The target is a bacterial SHOCT domain-containing protein. Its site is a helical surface rich in lysine and arginine, bordered by strands and loops that carry hydrophobic side chains.

Target sequence: MSILLLKLRGNPTLNRTIWPPELYIYDDLLTYRKRKWFVVREVTISYNQIAQATLHHSLLFAHLEIVTTGTDDLIVKYMGKKTGVRAKKILDQKLYHAHSKLHQEGEVDHSKMNVYEKGLNRYRELLNRGKITKKEYEKKKRDLLKRVE

The starting binder, an antibody Fv: VH: EVQLQESGPSLVKPSQTLSLTCSVTGDSITSDFWSWIRKFPGNKLEYMGYIDFDGITSYHPSLKSRISITRDTSKNQHYLQLSSVTTEDTATYYCANDDGEYWGEGTLVTVSA VL: DIVLTQSPATLSVTPGDSVSLSCRASQSEGTLIHWYQQKSHESPRLLIKYIIFLNSGIPSRFSGSGSGTDFTLSINSVETEDFGMYFCQQDDEGDDTFGGGTKLEIK

Folding the sequences together gives this model.
């Protein structure tokens, strides 16, 4: 039985939709819900499928980006800053446990993890600024994930 | 390692403004959110509001017309002001960080003529 | 306007007993609940955050659980230092509320 720890949703006006994406953070998994017109898509992932969670904040709002080991990154934009901080703290604790299991089963090189994280941040920044396409971003993300394996 | 300490007058007259200081050591106030909470006689706790790491505040709706939380990052302090107090504002006032992991010792403020 | 109802108001136990303290929220799922202990003449001490996470330095005999509107703090084998007041707090972007508290006292 899954315990719902936190539900995240962005401001509808700033997201320019009455159906901004929602993220449900459970004790054992995440559910990401996105609606376009009549179609509702839900993606459920376990914590061991998450490579990184990054909280960005501005003066008034926060954004949460979750990089997965698959092809789809998850994002919730324009949420309250306190809620964003709460989500980041919960995710960090869950990812620590998930990644600790990976360390037990095999060694993870800290220098490779640093390169991976910096590379992902750089490519996301380039995508967000329009310097690379989404296809280019996804290719570079896959290439970085292979290097960590 | 992080320590918080409230300071300010212990007696305030009705209709005046209650002013308290929270001094933080062991961490920068720009690295966390900081809250004010008060405990009334009879052990009832009330959350008053917070100031975030950018200096933006959020206040409990019941207090929004009377409360102000500010900070001075150079002194590593944040401040509570509560205007137009009545005897019903008599309480022990605490400052705390966002998670509630660190609390000050609390200071009793009595509102009395 | 969320109300947190804690029960029982007072719980008298002998050291070694195991107990459960209840916190019920009046509305809404996904409510973040924190648990605090407050002994006489002391500040509140955070025990459990985000429903289930044990705070650093808190003994493992404390645990949190719950979902929906019903939340529980459990103490396995109460020790003499555990007597005092226990509060739950709902965390909602500055609209936070506290429960009325449960007094844990020696029988």
């Amino acid at each position: 039985m899954s315990i719902l720890l936190l539900k995240l949703r962005g401001n509808p006006t700033l997201n320019r939709t009455i159906w901004p994406p929602e993220l449900y953070i459970y004790d054992d998994l995440l559910t990401y819900r996105k609606r376009k017109w009549f179609v509702v898509r839900e993606v459920t992932i376990s914590y061991n499928q998450i490579a990184q969670a990054t909280l960005h904040h501005s003066l008034l709002f926060a954004h949460l980006e979750i990089v997965t080991t698959g092809t789809d990154d998850l994002i919730v934009k324009y949420m309250g800053k306190k809620t964003g901080v709460r989500a980041k703290k919960i995710l960090d604790q869950k990812l620590y446990h998930a990644h600790s299991k990976l360390h037990q089963e095999g060694e993870v090189d800290h220098s490779k993890m640093n390169v991976y994280e910096k590379g992902l941040n750089r490519y996301r920044e380039l995508l967000n600024r329009g310097k690379i396409t989404k296809k280019e971003y996804e290719k570079k993300k896959r290439d970085l994930l292979k290097r960590v394996e | 390692e992080v320590q918080l300490q409230e300071s300010g007058p212990s007696l305030v007259k009705p209709s005046q403004t209650l002013s308290l200081t929270c001094s933080v050591t062991g961490d920068s106030i720009t690295s966390d959110f900081w809250s004010w909470i008060r405990k009334f006689p009879g052990n009832k706790l009330e959350y008053m509001g917070y100031i975030d790491f950018d200096g933006i505040t959020s206040y409990h709706p019941s207090l929004k017309s009377r409360i102000s939380i500010t900070r001075d990052t150079s002194k590593n302090q944040h401040y509570l002001q509560l205007s137009s107090v009545t005897t019903e504002d008599t309480a022990t006032y605490y400052c705390a960080n966002d998670d509630g992991e660190y609390w000050g010792e609390g200071t009793l403020v009595t509102v009395s003529a | 306007d969320i109300v947190l109802t804690q029960s029982p108001a007072t719980l008298s136990v002998t050291p070694g007993d195991s107990v459960s303290l209840s916190c019920r929220a009046s509305q809404s799922e996904g409510t973040l609940i924190h648990w605090y202990q407050q002994k006489s003449h002391e500040s509140p001490r955070l025990l459990i955050k985000y429903i289930i996470f044990l705070n650093s330095g808190i003994p493992s005999r404390f645990s949190g659980s719950g979902s929906g509107t019903d939340f529980t703090l459990s103490i396995n084998s109460v020790e003499t230092e555990d007597f005092g007041m226990y509060f739950c707090q709902q965390d909602d972007e500055g609209d936070d509320t506290f429960g009325g508290g449960t007094k844990l006292e020696i029988k």

All structures and binding changes here are computed predictions, not observations. Numbering is sequential along each chain. Binder residues are marked VH or VL, and unmarked residues belong to the target. Each step modifies the working design, the best one so far.

## Step 1: VL L32→D, VL E93→N

VL L32 lies against L6 and R86, while VL E93 contacts G80 and K82 and hydrogen-bonds to T83. Versus the starting design, the variant is predicted to bind much more weakly. It has no reliable modelled placement, so its contacts are unknown. Aspartate may suit a leucine neighbour poorly, and asparagine lacks glutamate's reach and charge.

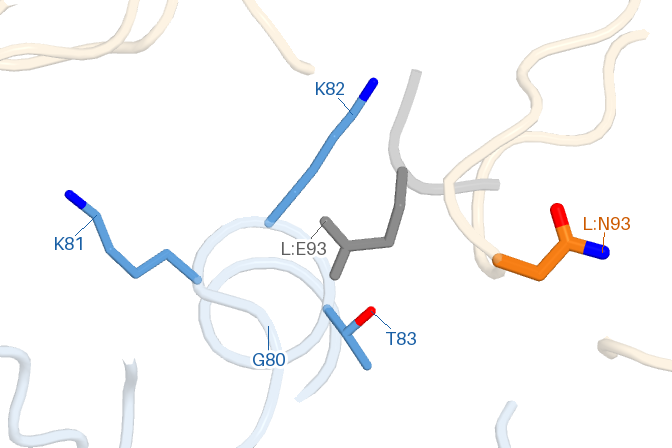
VL E93→N on the earlier pose, with the old side chain gray, the new one orange, and target G80, K81, K82 and T83 blue. Throughout, dashed lines are the polar contacts of just the one model drawn; the text follows the consensus of the predictions, so the two can differ.

## Step 2: VH F33→R, VH Y50→N

VH F33 rests against K81, K82 and V85, and VH Y50 against K82. The variant's predicted binding falls far short of the working design's, and its geometry is uncertain. Aromatic rings can cover the hydrocarbon stems of lysines, so losing both while adding a positive charge is a plausible cause.

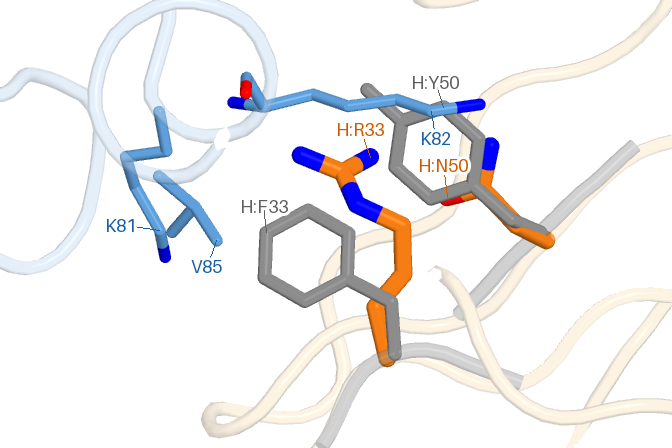
VH F33→R and VH Y50→N on the earlier pose, beside K81, K82 and V85.

## Step 3: VH D54→S, VH D99→A, VL E93→D

VH D54 forms a salt bridge with K81, VH D99 pairs with R86 and K89, and VL E93 hydrogen-bonds to T83. Together, the substitutions produce a large predicted loss in binding. No dependable complex emerges. Removing two acids and shortening a third probably weakens the match to this basic surface.

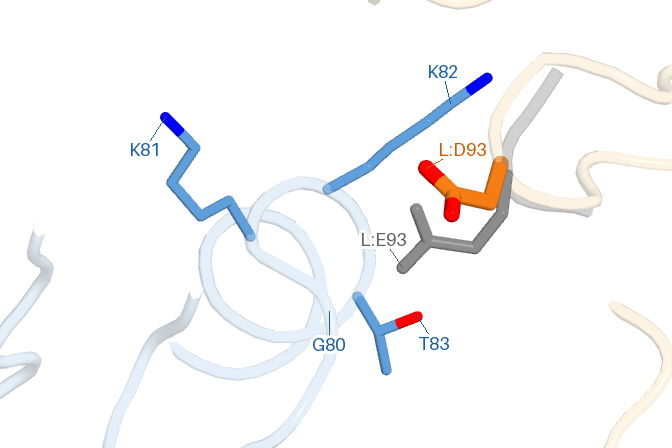
VL E93→D beside G80, K81, K82 and T83.

## Step 4: VL Y50→V, VL F53→W

VL Y50 contacts R86, K89 and I90, and VL F53 contacts L5, I90, Q93 and K94. The predicted call is sharply reduced binding, with the arrangement unresolved. Valine may be too short to reach the helix, or tryptophan too bulky for its position.

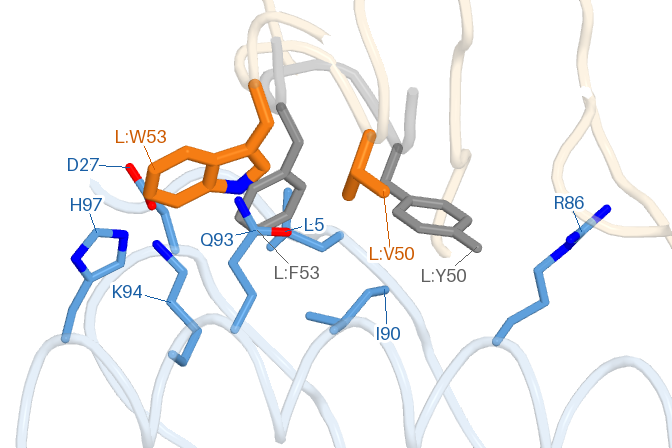
VL Y50→V and VL F53→W on the earlier pose, near L5, R86, I90, Q93 and K94.

## Step 5: VL G30→F, VL E93→S

VL G30 only grazes L6, whereas VL E93 hydrogen-bonds to T83. This variant is expected to bind more weakly than the working design, and it cannot be placed reliably. Serine probably cannot span the distance to T83, and phenylalanine may crowd the target strand.

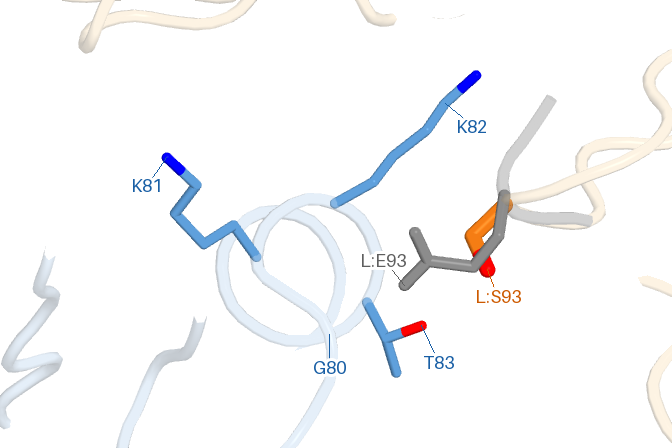
VL E93→S beside G80, K81, K82 and T83.

## Step 6: VH F53→G, VL F53→T

VH F53 covers H57 and V85, while VL F53 meets L5, I90, Q93 and K94. In predicted binding, the variant greatly underperforms the working design. Its contacts are undetermined. Glycine could leave V85 uncovered and loosen the VH loop, although this pair does not isolate either substitution.

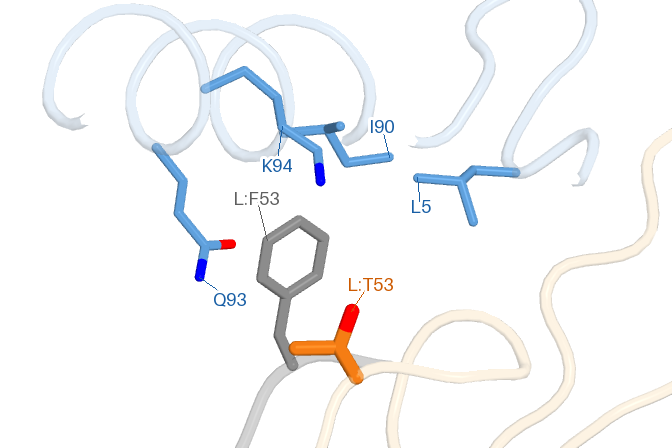
VL F53→T beside L5, I90, Q93 and K94.

## Step 7: VH D54→K, VL F53→L

VH D54 pairs with K81, and VL F53 sits among L5, I90, Q93 and K94. Introduced into the working design, these substitutions produce a large computed loss in binding. There is no trustworthy structure, but repulsion between the new lysine and K81 is a reasonable suspect. The starting design remains the working design.

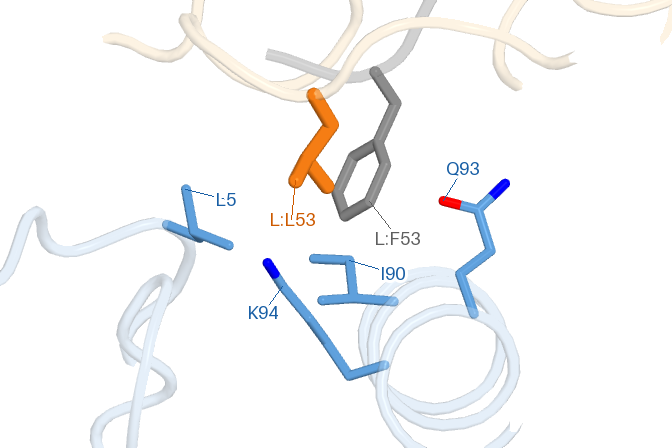
VL F53→L beside L5, I90, Q93 and K94.

## Step 8: VH E101→D, VL G94→S

VH E101 has no stable target contact, and VL G94 just brushes K82. The prediction is enhanced binding, and both substitutions are carried forward.

Neither new residue touches the target consistently, but contacts shift elsewhere. K82 gains a salt bridge with VH D98 and a hydrogen bond to the VL D92 backbone, and its own backbone now bonds to VL E93. The hydrogen bond from VH Y47 to K82 is lost, as is the bridge from VH D98 to K89. The benefit may be indirect, with the loops settling better around K82.

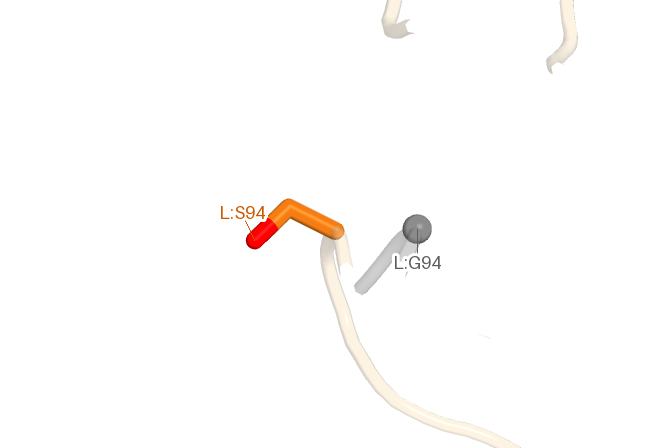
VL G94→S, with no target residue near enough to draw.

## Step 9: VH Y50→Q, VH D98→F, VL L32→F

VH Y50 lies against K82, VH D98 bridges K82 and R86, and VL L32 touches L6 and R86. Against the updated working design, the variant is predicted to bind far more weakly. Its placement is unclear. Phenylalanine in place of VH D98 likely deprives two positive charges of a partner, though the other changes may also disturb packing.

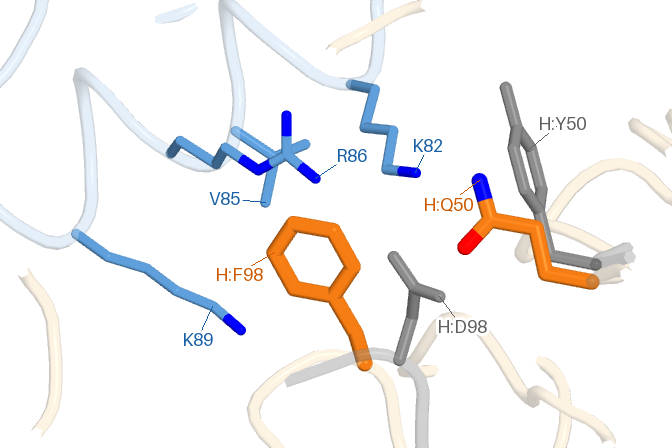
VH D98→F and VH Y50→Q beside K82, V85, R86 and K89.

## Step 10: VH D98→S, VH D99→S, VL E93→S

Between them, the two VH aspartates pair with K82, R86 and K89, while VL E93 hydrogen-bonds to the backbone of K81, K82 and T83. Modelled binding trails the working design's by a wide margin, and no convincing complex forms. Serine is polar but short and neutral, so it probably cannot stand in for these carboxylates.

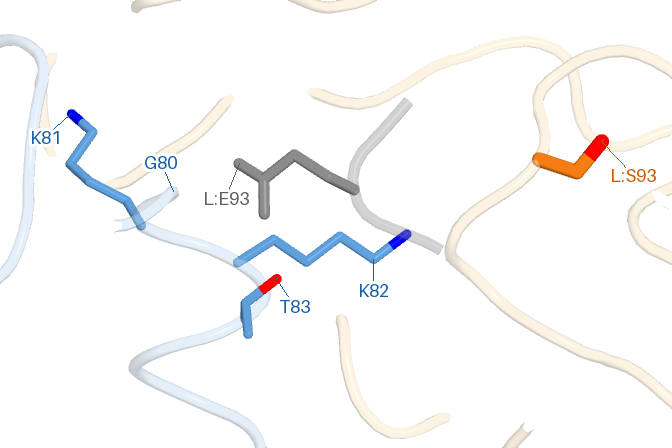
VL E93→S on the earlier pose, beside G80, K81, K82 and T83.

## Step 11: VH I56→D, VL I51→T

VH I56 leans on L59, and VL I51 lightly touches L4 and L5. The pair brings a large predicted drop in binding and leaves the geometry uncertain. Both substitutions put polar groups near target leucines, which may cost hydrophobic contact.

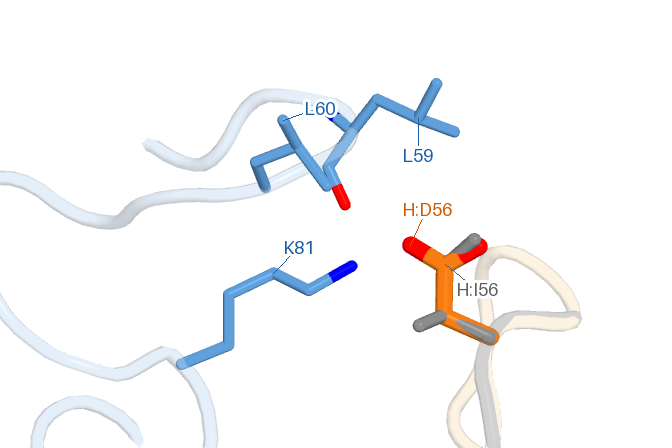
VH I56→D on the earlier pose, near L59, L60 and K81.

## Step 12: VL F53→T, VL D95→H

VL F53 still contacts L5, I90, Q93 and K94, while VL D95 has no lasting target contact. The computed verdict is improved binding, and both substitutions join the working design.

VL T53 merely skims Q93, and VL H95 makes no stable contact, so the contacts do not explain the gain. The VL F53 ring appears dispensable here, which points toward VH F53→G as the problem in step 6, although the backgrounds differ.

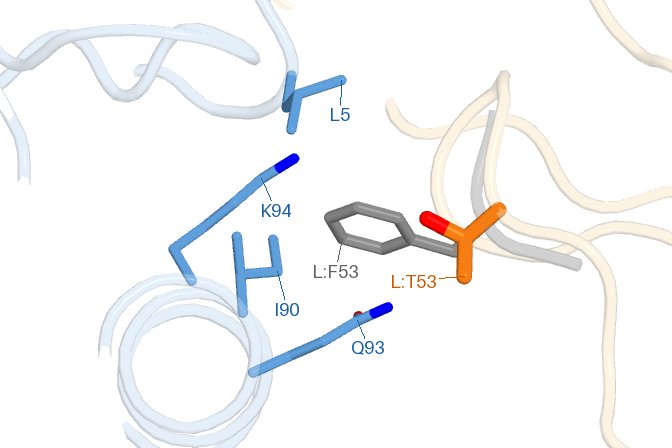
VL F53→T beside L5, I90, Q93 and K94.

## Step 13: VH D52→N, VL Y50→W, VL T53→M

VH D52 forms a salt bridge with K81, VL Y50 now rests on I90, and VL T53 grazes Q93. Versus the working design, this variant is predicted to bind tighter, and all three substitutions are kept.

VL W50 spreads across K89, I90 and Q93, and VL M53 settles against Q93, while VH N52 scarcely reaches K81. Elsewhere, VH F53 gains contact with K81, VL L32 reaches L5, and the backbones of VL G30 and K7 form a hydrogen bond. Broader packing plausibly outweighs the lost bridge, but no single substitution can be credited.

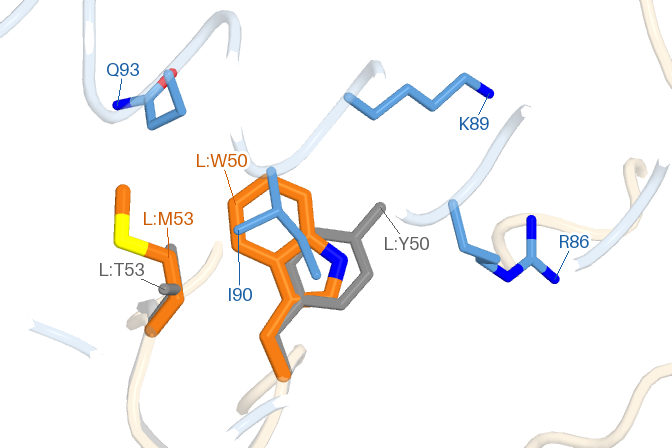
VL Y50→W and VL T53→M beside R86, K89, I90 and Q93.

## Step 14: VL T31→A, VL E93→S

VL T31 has only glancing contact with L5 and L6, whereas VL E93 hydrogen-bonds to T83 and the backbone from K81 to T83. The variant's expected binding is far below the working design's, with no reliable structure. Backbone NH groups at the start of a helix suit a carboxylate, so losing the glutamate is the likelier cause.

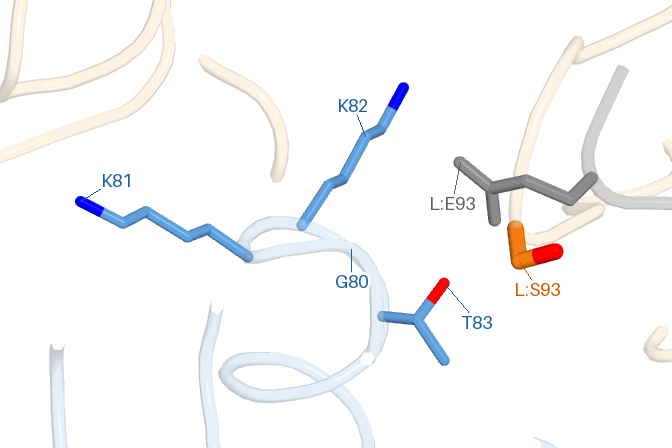
VL E93→S beside G80, K81, K82 and T83.

## Step 15: VL W50→M, VL I52→W

VL W50 covers K89, I90 and Q93, and VL I52 fits against I3, L5 and D27. In the working design, these substitutions produce a large predicted loss in binding. The new contacts are unresolved. Methionine may miss the flat contact a ring provides, and tryptophan may overfill the isoleucine's space.

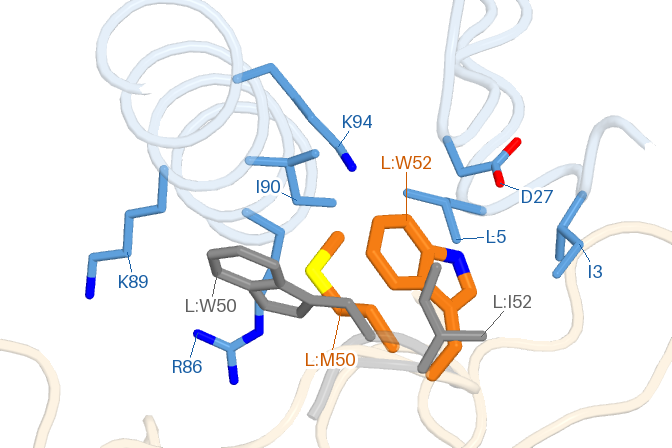
VL W50→M and VL I52→W on the earlier pose, near I3, L5, D27, K89 and I90.

## What this target wants

The best design comes from step 13 and is predicted to bind far better than the start. It carries VH D52→N, VH E101→D, VL Y50→W, VL F53→M, VL G94→S and VL D95→H.

Final sequence: VH: EVQLQESGPSLVKPSQTLSLTCSVTGDSITSDFWSWIRKFPGNKLEYMGYINFDGITSYHPSLKSRISITRDTSKNQHYLQLSSVTTEDTATYYCANDDGDYWGEGTLVTVSA VL: DIVLTQSPATLSVTPGDSVSLSCRASQSEGTLIHWYQQKSHESPRLLIKWIIMLNSGIPSRFSGSGSGTDFTLSINSVETEDFGMYFCQQDDESHDTFGGGTKLEIK

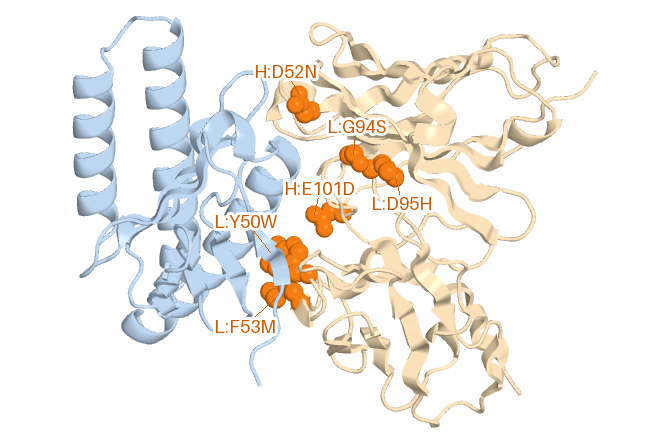
The final complex, with the target pale blue, the binder pale orange, and side chains that differ from the start as orange spheres.

The predictions favor acids placed against the basic helix: VH D54 at K81, VH D98 and VL D91 at K82 and R86, VL D96 at K82, and VH D99 at R86 and K89. They also favor the long acidic side chain of VL E93 at the start of that helix.

Around these charges, they favor aromatic rings at VH 33, VH 50, VH 53 and VL 50, with tryptophan at VL 50 in the best design. The aliphatic VH I56, VL L32, VL I51 and VL I52 meet the target's leucines and isoleucines. VL 53 is more permissive, and VH 52 need not be acidic.

The predictions argue against removing or shortening the central acids, adding positive charge near K81, and making the aliphatic contacts polar. Because every step combines substitutions, these preferences for individual positions remain inferences.